Biochemist: The target is an HNH nuclease domain-containing protein from Gammaproteobacteria, possibly a single domain of it, and the binder is a 75-residue minibinder.

The target sequence is: MKIWKETKYEYYVVSNEGDVFNTKTETLLKLTPSKSNGYYKVTLSVKGGDSRTVEVHRLIAETFIERDESLKLVVDHIDGNPLNNHVDNLQWITQKENMAKAKNKRSWNRFTEEEKVQIIDAWNTGKYSYIGITSYFNQLWNRNTTRHSYTRIIKQA

The starting binder is: SPYTDAQLQAMFDRALAIYDALQIRIIILQQRIRDTPEGGRINRKAKRELRATQAAYADELAYADAVSMEQIRRQ

Here is the predicted structure of the unmutated complex.
């Protein structure tokens, strides 16, 4: 299920699937990877008539994912793909954690084995659609995860 | 159900497109309510449209869920 939220930038909204939309012009922004680092960037109009270029993954993480703002945090792409800006693929980490991840590749599975079992068990009751499972577990676990992530777990079982 | 699997998929895809558009419309209406004088004509109209749009959003979600349940039943 696609979810849209307002960003800290007036009239710019982002989706949990990596989209950026301008509500004043009613247009979807075109995403272009930076040649220097491969991250998607967009140029936003800000208050006072200036423009600002921002990384899409940071804009999305700031909008959807709470963090301790007293810490110097970076946004990590969990699967290592800089073009995958789905919220489920983003997390706030310290620079220490980022360096530890580079040395020791860990699959940061969005679901624990216990959570996967609970998803499969709920599916096997026959009481839930894919949308229903997504809504139920996102609420239960205070997550902002797409239906695709849940359907992948169900279909692998 | 009288629908083919292809028809059900098209119904689901259309429902999601409408759902997404309604979400954006809700945000636009909420912005308009914040940006206009409380109790003014534009503000009151936006509040009425918001209520109607939120009801349509809920109906579309329920419809998409029903289509998805039928797709699952056929598997």
């Amino acid at each position: 299920m696609k979810i849209w939220k307002e960003t800290k930038y007036e009239y710019y909204v982002v989706s949990n699937e990596g989209d950026v939309f301008n509500t004043k012009t009613e247009t979807l922004l075109k995403l272009t990877p930076s040649k220097s680092n491969g991250y998607y960037k967009v140029t936003l109009s800000v208050k006072g008539g200036d423009s600002r270029t921002v990384e899409v993954h940071r804009l999305i993480a700031e909008t959807f994912i709470e963090r301790d703002e007293s810490l110097k945090l970076v946004v990590d792409h969990i699967d290592g793909n800089p073009l995958n800006n789905h919220v489920d693929n983003l997390q706030w980490i310290t620079q220490k954690e980022n360096m530890a991840k580079a040395k020791n590749k860990r699959s940061w599975n969005r679901f624990t084995e216990e959570e996967k079992v609970q998803i499969i068990d709920a599916w096997n009751t026959g009481k839930y659609s894919y949308i229903g499972i997504t809504s139920y577990f996102n609420q239960l676990w205070n997550r902002n995860t797409t239906r695709h992530s849940y359907t992948r777990i169900i279909k692998q079982a | 159900s009288p629908y083919t699997d292809a028809q059900l998929q098209a119904m689901f895809d259309r429902a999601l497109a409408i759902y997404d558009a309604l979400q954006i419309r809700i945000i636009i209406l909420q912005q308009r309510i914040r940006d206009t004088p409380e109790g003014g004509r534009i503000n009151r109209k936006a509040k009425r449209e918001l209520r109607a749009t939120q009801a349509a959003y809920a109906d579309e979600l329920a419809y998409a869920d029903a289509v998805s349940m039928e797709q699952i039943r056929r598997q």

Where do they meet?

Structural biologist: The binder's first helix lies across strands and loops near the target's N-terminus, covering target Trp4, Val13 and Phe21 and making polar contacts with Glu6, Tyr11 and Thr23. All structures and binding outcomes here are computed, not measured. Each candidate is compared with the reference, the best design so far.

Biochemist: With arginine in place of Ser68, does the binder hold on any differently?

Structural biologist: Not really; predicted binding is about the same. Neither side chain makes a lasting target contact from this spot on the second helix. The starting design remains the reference.

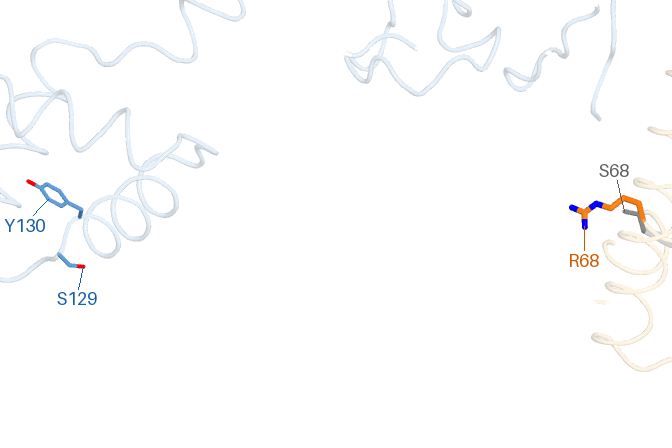
Arginine in place of Ser68 near target Ser129 and Tyr130, with the old side chain gray, the new one orange and target residues blue. Here and below, any dashes link polar atoms that lie close in one sampled model; the discussion ignores those that don't recur across predictions.

Biochemist: Is binding impaired by methionine in place of Leu16?

Structural biologist: No, it's predicted to be preserved. This first-helix leucine has no steady target partner, and methionine only grazes target Met1, apparently too little to matter. Leucine stays.

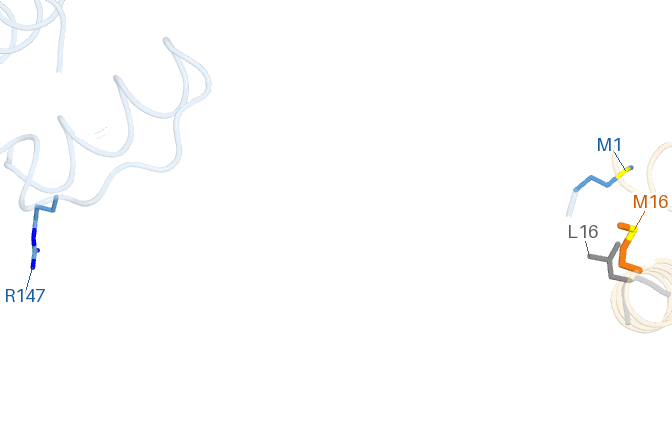
Methionine in place of Leu16, with target Met1 and Arg147.

Biochemist: Is the binder improved by tyrosine in place of Ile28 and leucine in place of Met69?

Structural biologist: It appears not; predicted binding is far worse. In the reference, first-helix Ile28 rests against target Thr23 and Glu26, while second-helix Met69 has no stable contact. The candidate cannot be placed reliably, so its contacts are unknown. A bulky ring may not fit at position 28, but this pair cannot establish that. Both mutations are dropped.

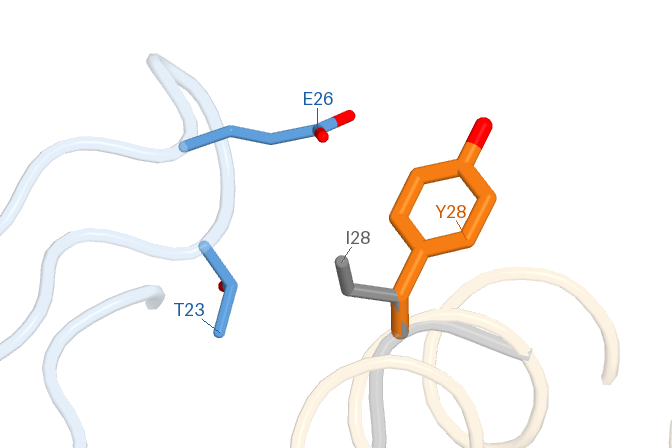
Tyrosine in place of Ile28, overlaid on the reference pose, with target Thr23 and Glu26.

Biochemist: Does threonine in place of Ile72 make the binder stick better?

Structural biologist: No, modelled binding stays roughly where it was. Neither isoleucine nor the smaller, more polar threonine engages the target consistently from the second helix, and the reference stands.

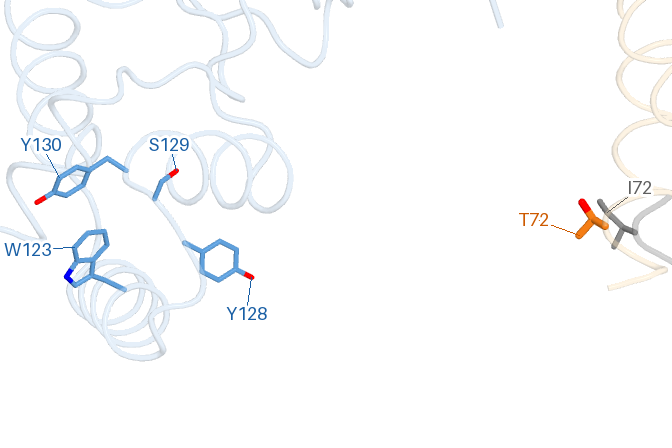
Threonine in place of Ile72, with target Trp123, Tyr128, Ser129 and Tyr130.

Biochemist: Do glutamate in place of Tyr19 and phenylalanine in place of Ile24 give stronger binding than the reference?

Structural biologist: No, predicted binding weakens greatly. On the reference's first helix, Tyr19 leans on target Met1, and Ile24 fits against target Trp4 and Phe21. The candidate has no trustworthy bound arrangement. Glutamate may spoil a nonpolar contact, phenylalanine may crowd the target's rings, or both. Neither is kept.

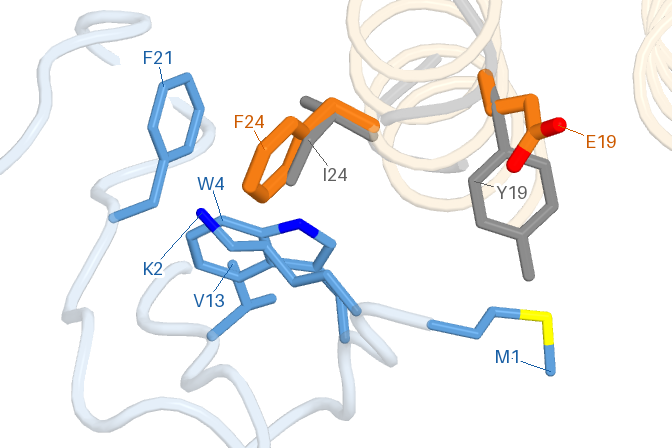
Glutamate in place of Tyr19 and phenylalanine in place of Ile24, overlaid on the reference pose, with target Met1, Trp4 and Phe21.

Biochemist: If we put alanine in place of Asp20 and glutamine in place of Ile72, does the hold change?

Structural biologist: Yes, it's predicted to loosen. First-helix Asp20 brushes target Lys2 and Trp4, whereas alanine sits against Lys2. Position 72 remains unengaged. Elsewhere, binder Leu16 gains contact with target Met1, but binder Gln31 loses its hydrogen bond to target Glu6. That loss may contribute, though either mutation could be responsible. Both are discarded.

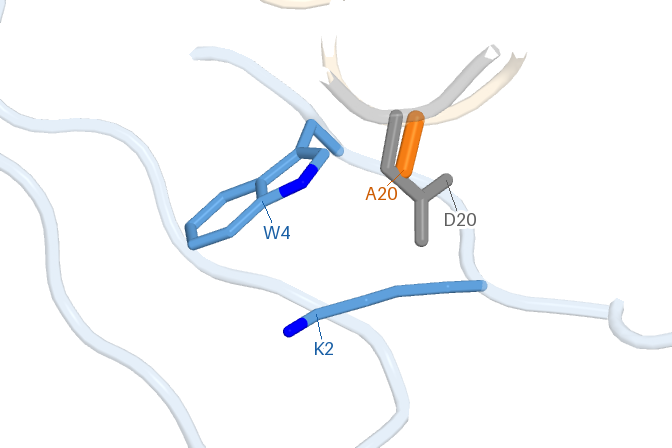
Alanine in place of Asp20, with target Lys2 and Trp4.

Biochemist: Does threonine in place of Ile24 impair binding?

Structural biologist: Yes, severely, according to the prediction. Isoleucine covers target Trp4 and Phe21, and with threonine no dependable pose emerges. Those aromatic rings probably need more hydrophobic surface than a short, hydroxyl-bearing side chain offers. Isoleucine stays.

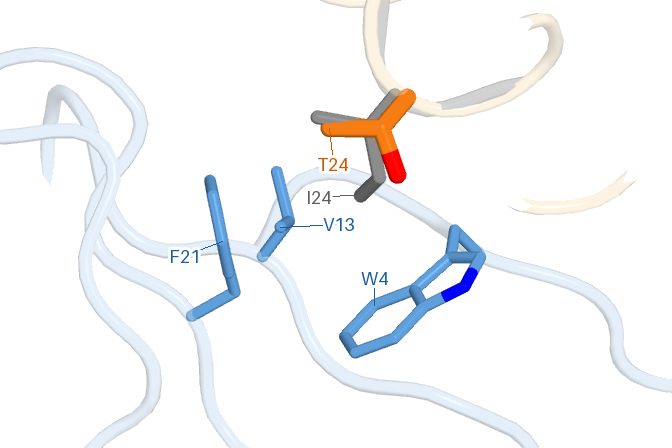
Threonine in place of Ile24, overlaid on the reference pose, with target Trp4, Val13 and Phe21.

Biochemist: Is valine in place of Ile72 an improvement?

Structural biologist: It appears not; computed binding is essentially unchanged. Neither residue has a steady target contact, so trimming one carbon presumably costs little. The starting design is still the reference.

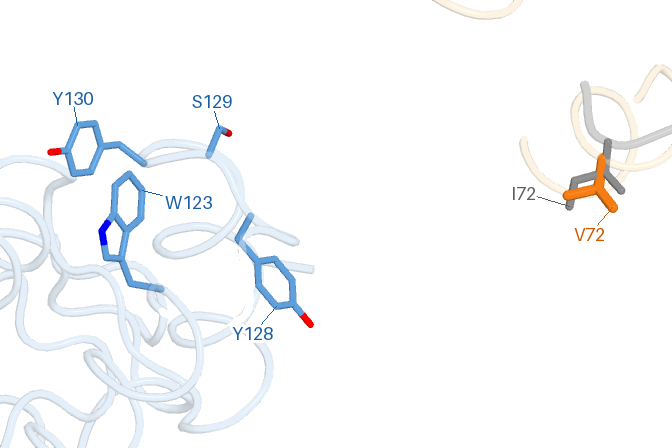
Valine in place of Ile72, with target Trp123, Tyr128, Ser129 and Tyr130.

Biochemist: In your view, does the binder stick better with glutamate in place of both Asp65 and Ser68?

Structural biologist: Yes, predicted binding improves. Neither original residue holds the target, but the second helix now grips another patch. Binder Glu68 hydrogen-bonds to target Ser129 and the backbone of Tyr130 and Ile131, nestles against all three, and forms a salt bridge with target Arg147. Binder Glu65 just skims target Ser129, Ile131 and Gly132.

A carboxylate suits backbone amides and a nearby arginine, and glutamate has reach that serine lacks. The contacts suggest Glu68 matters more, although neither mutation is tested alone here. Both enter the new reference.

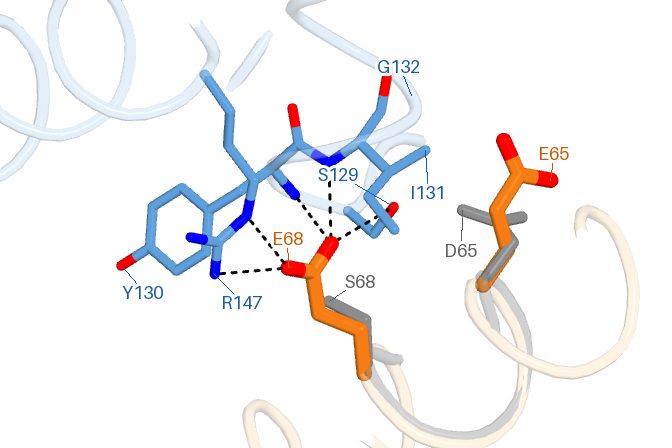
Glutamate in place of Asp65 and Ser68, with target Ser129, Tyr130, Ile131, Gly132 and Arg147.

Biochemist: Does methionine in place of Gln23 bring stronger binding than that reference?

Structural biologist: No, modelled binding weakens. First-helix Gln23 lies against target Trp4 and hydrogen-bonds to the backbone of Lys2 and Trp4. Methionine contacts target Ile3 and Trp4 but lacks the amide for those bonds, and its packing seemingly fails to compensate. Glutamine stays.

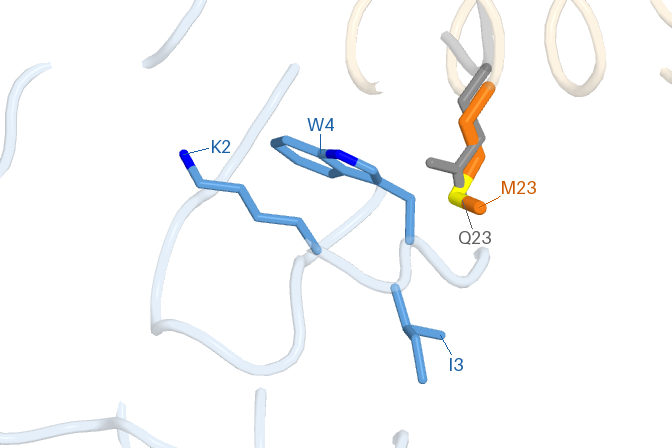
Methionine in place of Gln23, with target Lys2, Ile3 and Trp4.

Biochemist: With only alanine in place of Asp20, does the binder hold on differently?

Structural biologist: Yes, its predicted hold is weaker. Both residues rest against target Lys2, so the contacts don't explain the decline, though losing a polar group beside lysine might. This suggests alanine also contributes to the loss when paired with glutamine at position 72. Aspartate stays.

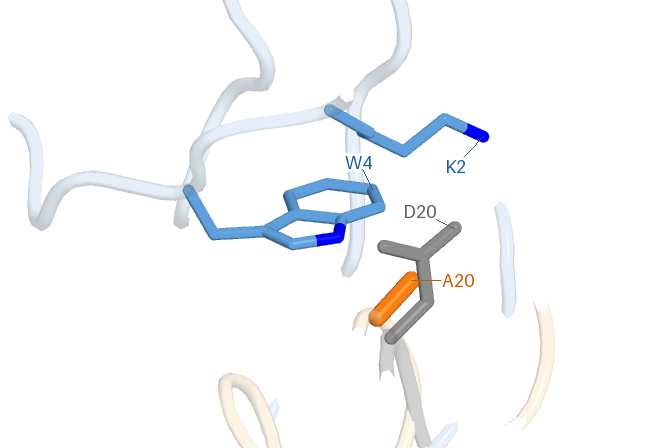
Alanine in place of Asp20, beside target Lys2 and Trp4.

Biochemist: Is binding impaired by methionine in place of Asp20 together with glutamine in place of Asp35?

Structural biologist: Yes, the predicted loss is large. Methionine keeps the contact with target Lys2 and adds Trp4. Farther along the first helix, Asp35 hydrogen-bonds to target Tyr11 but sits near the like-charged target Glu10; glutamine bonds to both and lies against Tyr11. Binder Gln31 loses its own Tyr11 contact. These mostly reasonable contacts don't account for such a drop, and neither mutation can be singled out. Both are dropped.

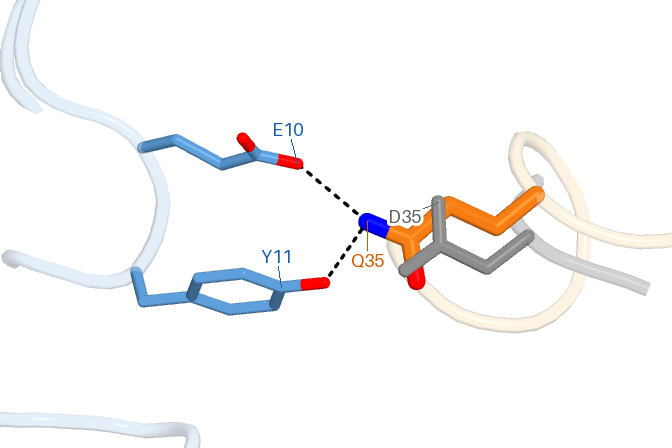
Glutamine in place of Asp35, with target Glu10 and Tyr11.

Biochemist: Is the binder improved by serine in place of Asp20?

Structural biologist: It appears not; the prediction hardly changes. Serine trades contact with target Lys2 for a hydrogen bond to target Trp4. Since serine is tolerated and alanine isn't, a small hydrogen-bonding group seems more important than negative charge. The reference keeps aspartate.

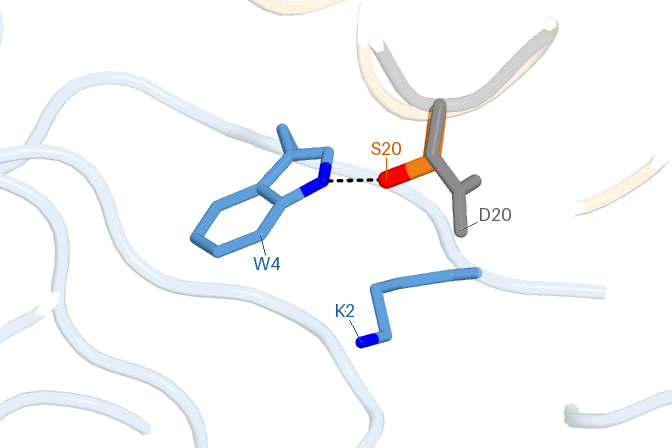
Serine in place of Asp20, with target Lys2 and Trp4.

Biochemist: Does arginine in place of Glu65 help the binder stick?

Structural biologist: No, it makes predicted binding worse. Glutamate lightly touches target Ser129, Ile131 and Gly132, while arginine finds no regular partner, although binder Leu16 gains contact with target Met1. Those light contacts may be useful, or positive charge may suit this patch poorly. Glutamate stays.

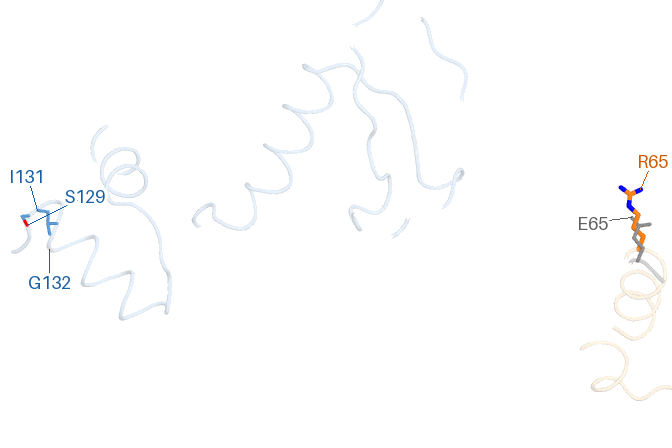
Arginine in place of Glu65, with target Ser129, Ile131 and Gly132.

Biochemist: Does lysine in place of Asp35 give stronger binding than the reference?

Structural biologist: Yes, stronger binding is predicted. Aspartate puts a negative charge beside target Glu10, whereas lysine forms a salt bridge with it, and rests against target Tyr11 instead of hydrogen-bonding to it. Turning repulsion into attraction is the likely benefit. Elsewhere, binder Leu16 and Glu65 settle against target Met1 and Ser129 respectively, while binder Gln31 loses its Tyr11 contact. This candidate becomes the reference.

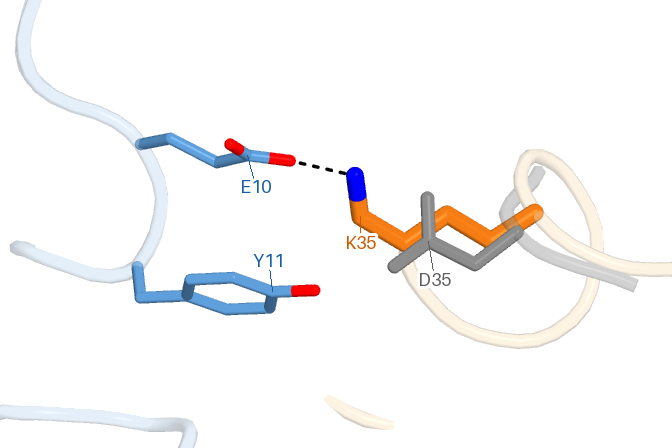
Lysine in place of Asp35, with target Glu10 and Tyr11.

Biochemist: If we put methionine in place of Ile27 and alanine in place of Leu61, is the hold any different?

Structural biologist: Yes, the modelled hold weakens. On the first helix, methionine retains isoleucine's contacts with target Trp4, Glu6 and Val13 and adds Lys5, but binder Gln31 loses its hydrogen bond to Glu6. On the second, Leu61 grazes target Met1 and Ile131, and alanine only Met1. The longer methionine may disturb its polar neighbor, or alanine may remove support; the effects aren't separable. Neither is kept.

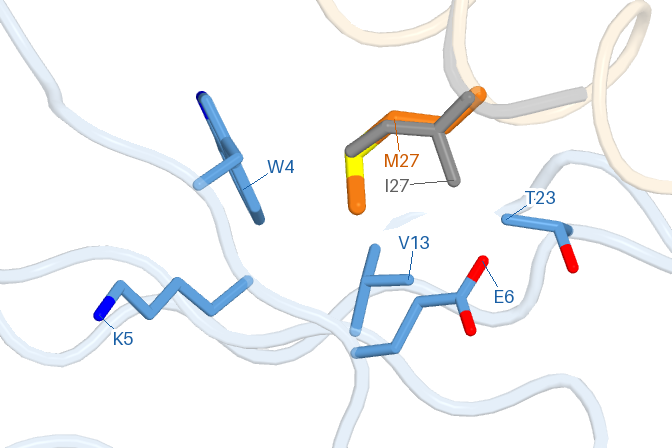
Methionine in place of Ile27, with target Trp4, Lys5, Glu6, Val13 and Thr23.

Biochemist: Does binding suffer with methionine in place of Gln75?

Structural biologist: No, it's expected to be preserved. At the binder's C-terminal tip, either residue only brushes target Tyr130. Binder Glu65 loses its packing against target Ser129 without evident cost. The reference is unchanged.

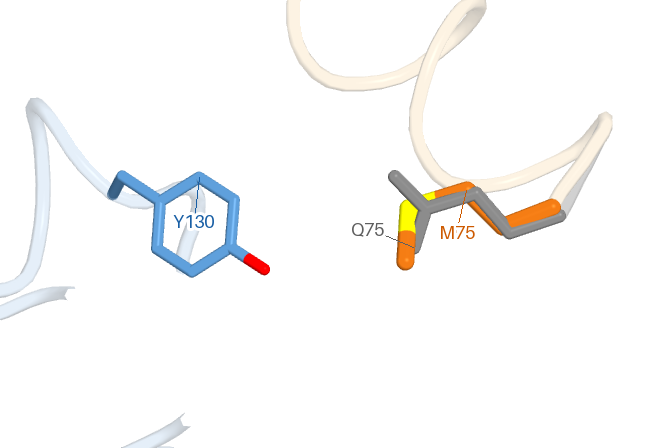
Methionine in place of Gln75, with target Tyr130.

Biochemist: Is the binder improved by leucine in place of Met69 alone?

Structural biologist: It appears not; predicted binding is about equal. Both hydrophobic side chains sit against target Ser129, and methionine stays. This tolerance points to tyrosine at position 28 as the trouble in the earlier pair, although the reference differs between the two comparisons.

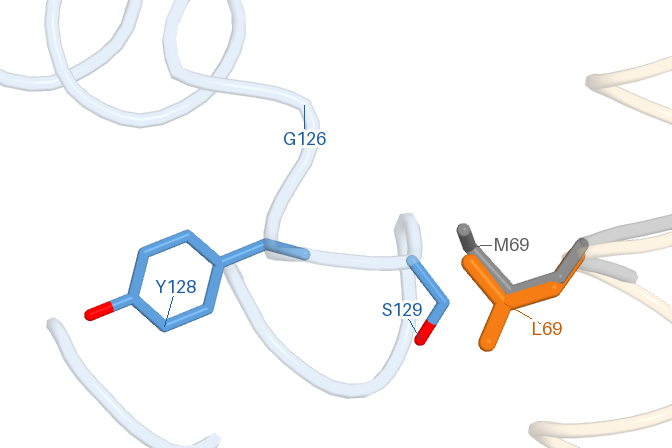
Leucine in place of Met69, with target Gly126, Tyr128 and Ser129.

Biochemist: Which design is best overall?

Structural biologist: The one with lysine in place of Asp35 and glutamate in place of both Asp65 and Ser68. It is predicted to bind far better than the start, with a confidently modelled interface.

Its sequence is: SPYTDAQLQAMFDRALAIYDALQIRIIILQQRIRKTPEGGRINRKAKRELRATQAAYADELAYAEAVEMEQIRRQ

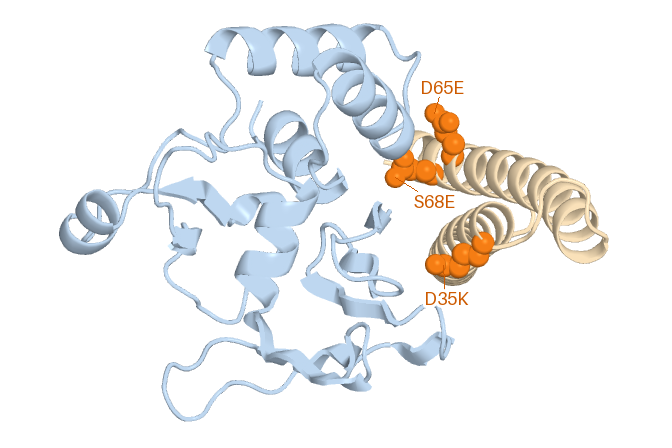
The whole final complex, with the target pale blue, the binder pale orange and side chains that differ from the start as orange spheres.

Biochemist: What does this target want from a binder?

Structural biologist: The predictions favor a first helix with a closely fitted hydrophobic center: Ile24 against target Trp4 and Phe21, Ile27 against Trp4, Glu6 and Val13, and Ile28 against Thr23 and Glu26. Binder Leu16 and Tyr19 cover target Met1. Around that center, they favor a small polar residue at binder position 20, Gln23 bonding to the target backbone, and Gln31 bonding to target Glu6 and Thr23. Binder Arg34 and Lys35 supply positive charges for target Glu6 and Glu10.

On the second helix, they favor the glutamate pair, with Glu65 bonding to target Ser129 and Glu68 engaging Ser129 through Ile131 and Arg147. Binder Phe12, Met69 and Ile72 add packing around that patch.

They argue against threonine at binder position 24, methionine at 23, alanine at 20, arginine at 65, and a negative charge facing target Glu10. Aromatic rings at binder positions 24 and 28 are suspect too, though that evidence comes only from paired mutations.